Fitting a minibinder to the strands of adenosylcobinamide kinase

How does a small helical protein cover a surface where greasy and charged groups sit side by side? That is the problem posed by this site on adenosylcobinamide kinase from Halomonadaceae, where two strands and the loop between them mix leucines and aromatic rings with arginine, lysine and histidine. All the structures and outcomes described here are computed predictions, and real binding may differ.

The target sequence: MQSVIGGACSGRRQLAAQRFPCAGWHRLVKGEGAEECLAGHAGREVLVVDGIAAWLSAALAEIPDDDALRETWLRLLDGFVAAPCEAVLILDEMGRGIVPMDSAARRLRDHNGWLVQAAVERSRVAWYLRHGLFKQLK

The starting binder, 69 residues long: MTKAEMRQAMRAIYAEYRPLIRAAQQAGDDPENWRLSTERWDRFQPYMDALPNYQFDAVVAENRVLAAQ

The site runs from Trp127 to Gln136 of the target, with His131 in the loop, and takes in Arg19 from a helix. The binder meets it mainly with its second and third helices. Each variant is made from, and compared with, the best design so far, called the parent sequence. All mutations are in the binder.

Met48, in the binder's second helix, rests against the target's His131. Is M48D a gain or a loss for binding? A large predicted loss. The model can no longer place the binder with confidence. Aspartate is short and charged, so it probably cannot supply the nonpolar contact that methionine offers the histidine ring.

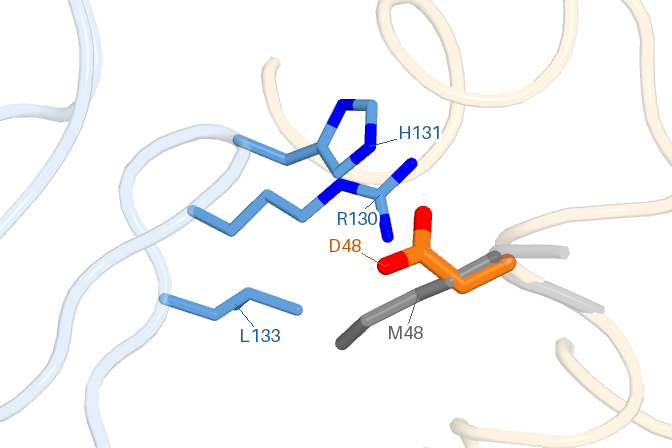
M48D laid onto the parent's pose, with the old side chain in gray, the new one in orange, and target residues Arg130, His131 and Leu133 in blue. The close-ups each come from a single predicted structure, whose polar contacts are dashed; only those that persist from model to model count as bonds in the text.

Phe56, in the third helix, lies against the target's His131 and Leu133. In which direction does F56W push binding? Sharply downward, in the prediction, and no reliable bound arrangement emerges. Tryptophan keeps the aromatic character, but its double ring may be too bulky beside the loop.

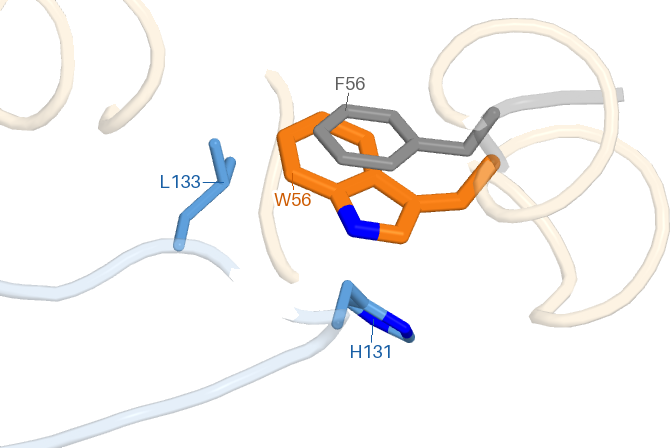
F56W beside target residues His131 and Leu133.

Gln45 in the second helix has no lasting contact with the target, while Asp57 in the third hydrogen-bonds to the target's His131. Is Q45D with D57S a favourable change? No, it is predicted to be strongly unfavourable, leaving the binder's position uncertain. Serine may be too short to keep the hydrogen bond, though the new charge at position 45 could also matter.

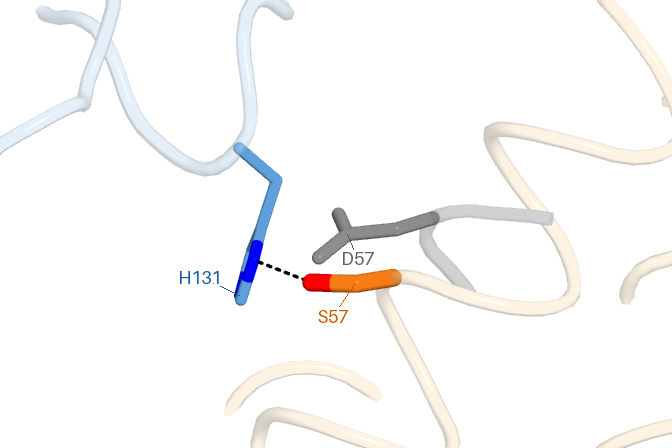
D57S next to the target's His131.

R40E reverses the charge of a second-helix residue that only grazes the target's Leu133, and F56Y adds a hydroxyl to the ring lying against His131 and Leu133. Is the pair a gain or a loss? Seemingly a heavy loss, with no convincing complex predicted. The hydroxyl might be crowded or poorly solvated, but its effect cannot be separated from the charge reversal.

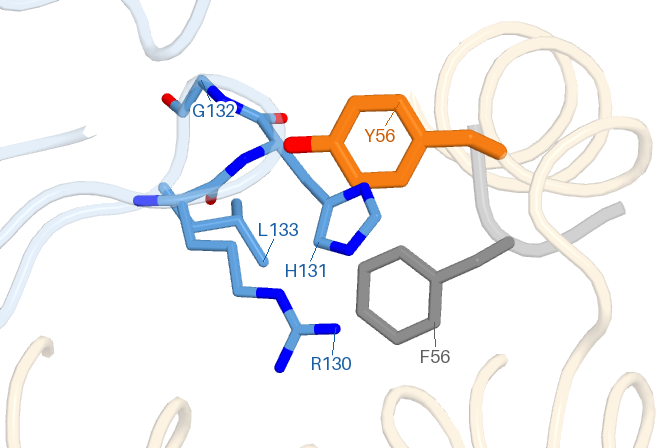
F56Y overlaid on the parent's pose, with target residues Arg130 through Leu133.

Ser37, in the second helix, sits against the target's Phe134, and the binder's Phe56 covers His131 and Leu133. Which way do S37E and F56N move binding? Far downward, according to the model, which finds no dependable placement. A charge beside an aromatic ring and an amide beside a leucine are both plausible mismatches.

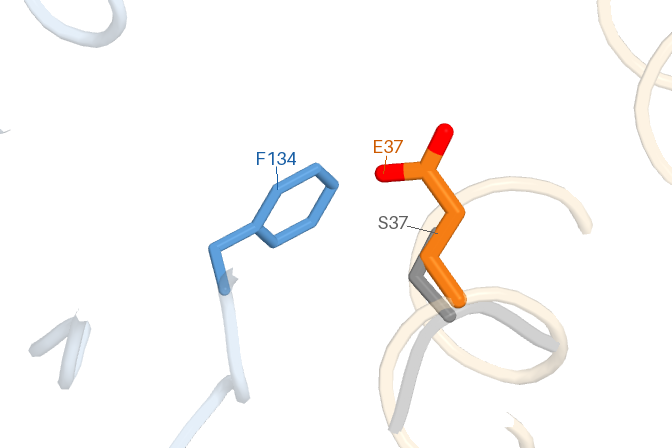
S37E laid onto the parent's pose near the target's Phe134.

R40K keeps the positive charge of the arginine that brushes the target's Leu133, while D57V replaces the hydrogen-bond partner of His131. Is this favourable for binding? No, the computed result is far worse, and the docking is unresolved. Valine's side chain cannot hydrogen-bond, which fits the earlier result with serine, although neither variant changes Asp57 alone.

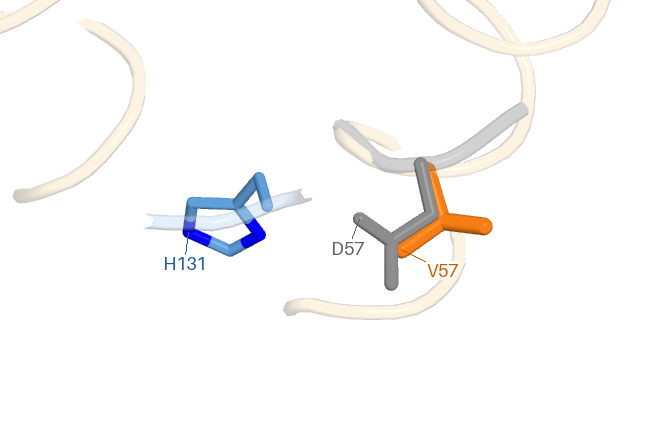
D57V superimposed on the parent's pose beside the target's His131.

Small, polar Ser37 touches the ring of the target's Phe134. Is giving it a ring of its own, with S37F, a gain or a loss? A large loss is predicted, with no trustworthy binding geometry. Neighbouring aromatic rings can stack when they have room, but here the helix probably sits too close to the strand to admit one.

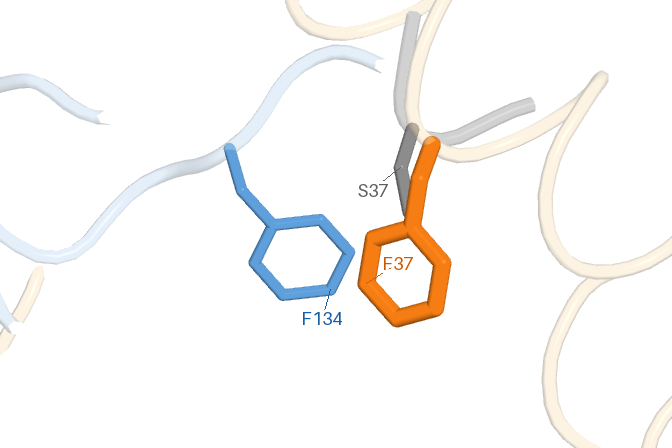
S37F with the target's Phe134.

Tyr14, in the first helix, just reaches the target's Leu133, and Val60, in the third, sits firmly against it. Where do Y14F and V60E take binding? Steeply downward in the model, which cannot settle on a complex. A carboxylate pressed against leucine is the likelier culprit, since it would give up water without gaining a polar partner.

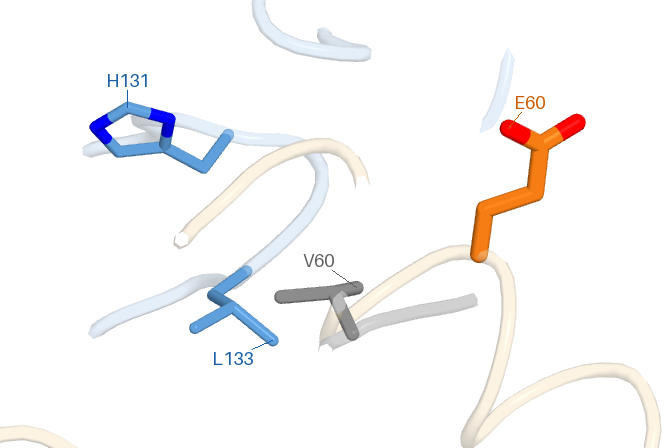
V60E overlaid on the parent's pose, with target residues His131 and Leu133.

The binder's Arg40 skims the target's Leu133, and its Met48 leans on His131. Is R40G with M48V favourable? No, it is expected to be much worse, and its placement is doubtful. Glycine and valine both suit helices less well than the residues they replace, and valine lacks methionine's reach, so either mutation could be responsible.

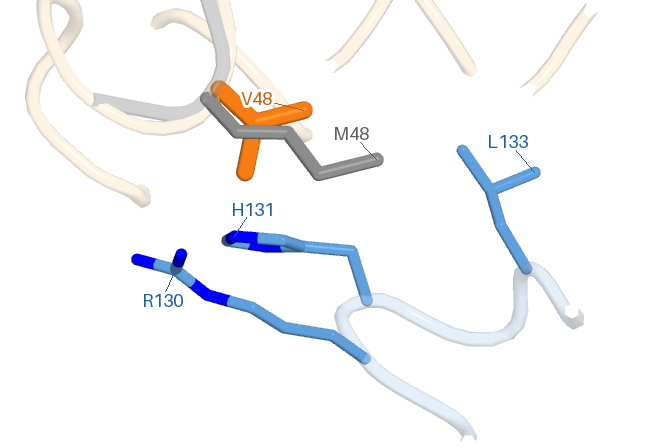
M48V laid onto the parent's pose near target residues Arg130, His131 and Leu133.

Trp34, in the second helix, spreads across the target's Arg19, Trp127 and Phe134, and the binder's Ser37 shares the Phe134 contact. Are W34F and S37V together a gain or a loss? Apparently a severe loss, with no well-defined complex computed. Branched valine may crowd Phe134, or the smaller ring may fit poorly, but there are no reliable contacts to tell us.

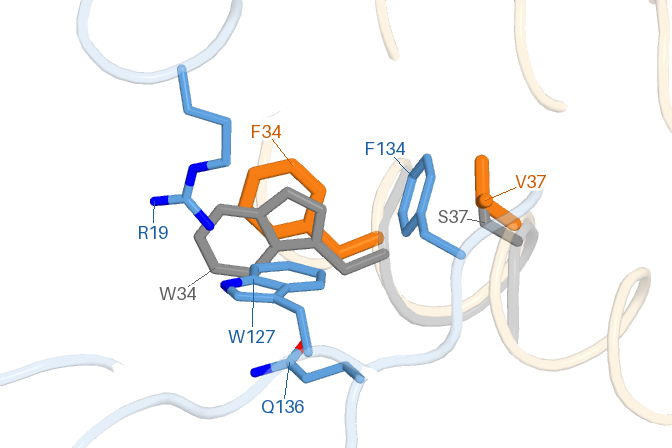
W34F and S37V on the parent's pose, with target residues Arg19, Trp127, Phe134 and Gln136.

W34E puts an acid in place of that same tryptophan, and M48V shortens the side chain touching the target's His131. In which direction does binding go? A long way down, by prediction, and the binder finds no clear seat. Glutamate could in principle pair with the target's Arg19, but both mutations remove nonpolar surface, which may count for more. The starting design remains the parent sequence.

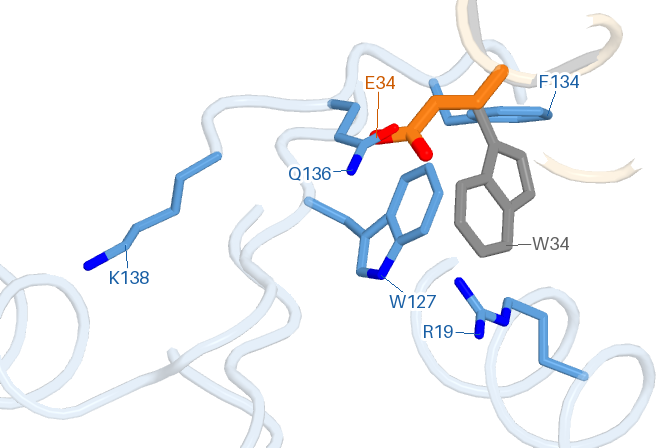
W34E on the parent's pose, near target residues including Arg19, Trp127 and Phe134.

Trp41, in the second helix, spans both target strands, touching Tyr128, Leu129, Arg130, Leu133, Phe134 and Lys135. Is W41F a favourable change? Yes, strongly favourable in the prediction. Phenylalanine keeps these contacts except for Leu129, and the backbone of the binder's Met48 gains a hydrogen bond to the target's Arg130. The smaller ring probably lets the helix settle more comfortably against the strands while still covering their nonpolar surface. W41F is carried forward into the parent sequence.

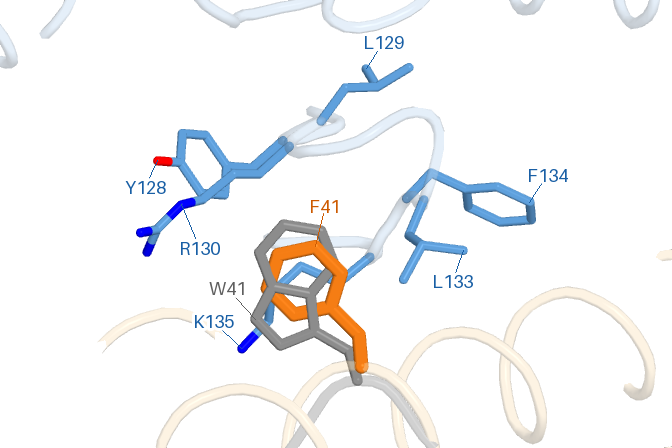
W41F among target residues Tyr128, Leu129, Arg130, Leu133, Phe134 and Lys135.

Y14F removes the hydroxyl from the ring at the fringe of the target's Leu133, while F56V shrinks the side chain against His131 and Leu133. Is the combination a gain or a loss? Seemingly a gain in modelled binding. Val56 keeps the His131 contact and lets go of Leu133, which Phe14 now meets fully. The two positions appear to share out the work differently, so neither mutation can take the credit alone. Both join the parent sequence.

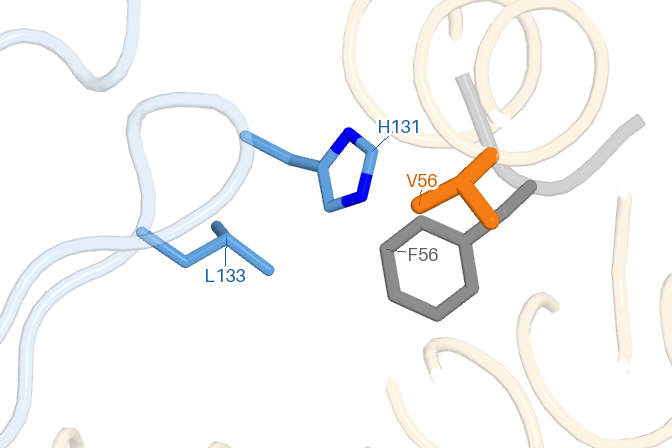
F56V beside target residues His131 and Leu133.

Asp42, in the second helix, forms a salt bridge with the target's Lys135, and the binder's Val60 nestles against Leu133. Which way do D42Y and V60L push binding? Sharply downward, the model suggests, and the bound arrangement becomes uncertain. Tyrosine cannot replace the negative charge, and leucine may overfill the space that valine occupies. Neither mutation is kept.

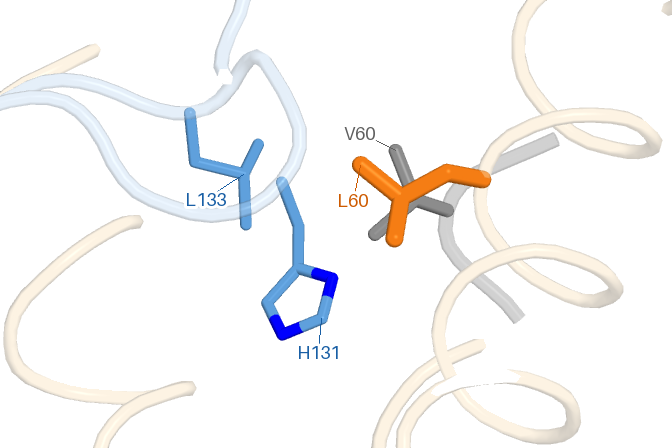
V60L near target residues His131 and Leu133.

In the current parent sequence, Met48 lies against the target's Arg130 and His131, with its backbone hydrogen-bonded to Arg130. Is M48E favourable? No, it is predicted to be unfavourable. Glu48 makes a salt bridge with Arg130 and still touches His131, but the backbone hydrogen bond and the close packing against Arg130 are gone. The ion pair probably does not repay those losses and the cost of taking a charge partly out of water. Methionine stays.

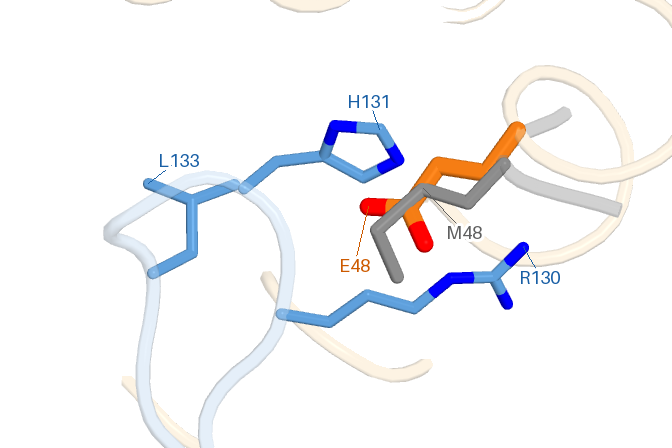
M48E with target residues Arg130, His131 and Leu133.

W34V cuts back the large ring covering the target's Arg19, Trp127 and Phe134, and S37N modestly enlarges the serine beside Phe134. Is this a gain or a loss? The prediction is a gain. Val34 touches the target's Trp127 and Gln136, and Asn37 keeps the Phe134 contact. Elsewhere, the binder's Asp30 gains a salt bridge to Arg19, and its Phe41 now reaches Leu129. Removing the bulky ring may free Arg19 to pair with the aspartate, although the two mutations are not tested separately. Both are kept.

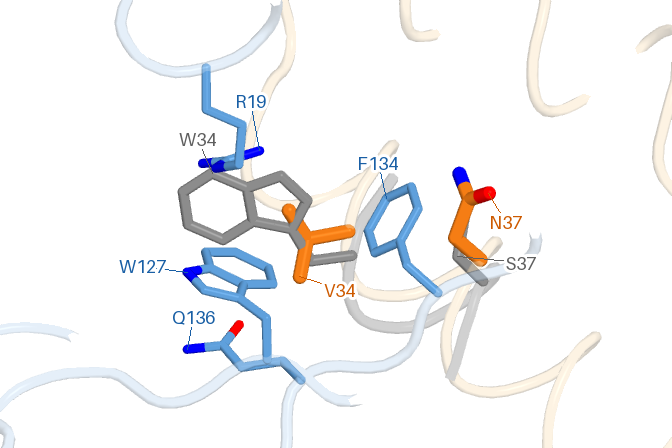
W34V and S37N with target residues Arg19, Trp127, Phe134 and Gln136.

The best design overall carries Y14F, W34V, S37N, W41F and F56V. It ranks far above the start in predicted binding, and its interface is modelled with confidence.

Its sequence: MTKAEMRQAMRAIFAEYRPLIRAAQQAGDDPENVRLNTERFDRFQPYMDALPNYQVDAVVAENRVLAAQ

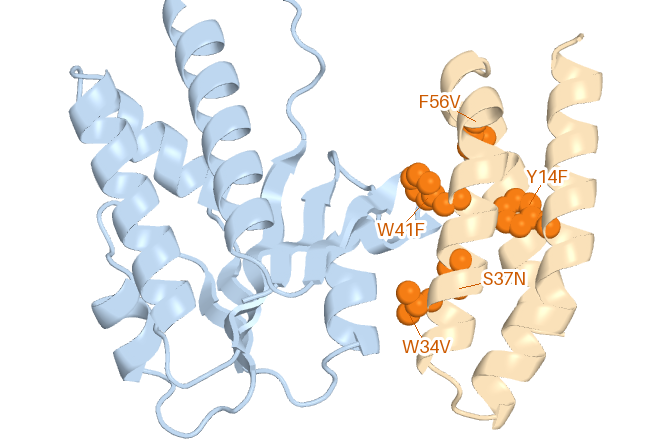
The final complex, with the target in pale blue, the binder in pale orange and the side chains that differ from the start as orange spheres.

So what does this target want? At the centre, the predictions favour phenylalanine over tryptophan at binder position 41, spanning both strands. This is the only improvement traced to a single mutation. Around the target's Leu133 they favour a nonpolar cluster, supplied by the binder's Phe14, Phe44 and Val60. At the loop, the binder's Met48, Asn53 and Val56 surround His131 while Asp57 hydrogen-bonds to it, and long, uncharged methionine fares better at position 48 than either acid. Near the target's Trp127 and Phe134, the preferred pairing is a compact valine at 34 with a small, polar asparagine at 37.

The favoured design also answers the target's positive charges with acids, pairing the binder's Asp30 with Arg19, Asp42 with Lys135 and Asp49 with Arg130, while its Thr38 hydrogen-bonds to the backbone of the target's Gln136. The clearest things to avoid are a large ring at 37, tryptophan at 56 and negative charge at 48. Less certainly, because the evidence comes from paired mutations, the predictions also argue against placing a charge at 60 or giving up the aspartates at 42 and 57.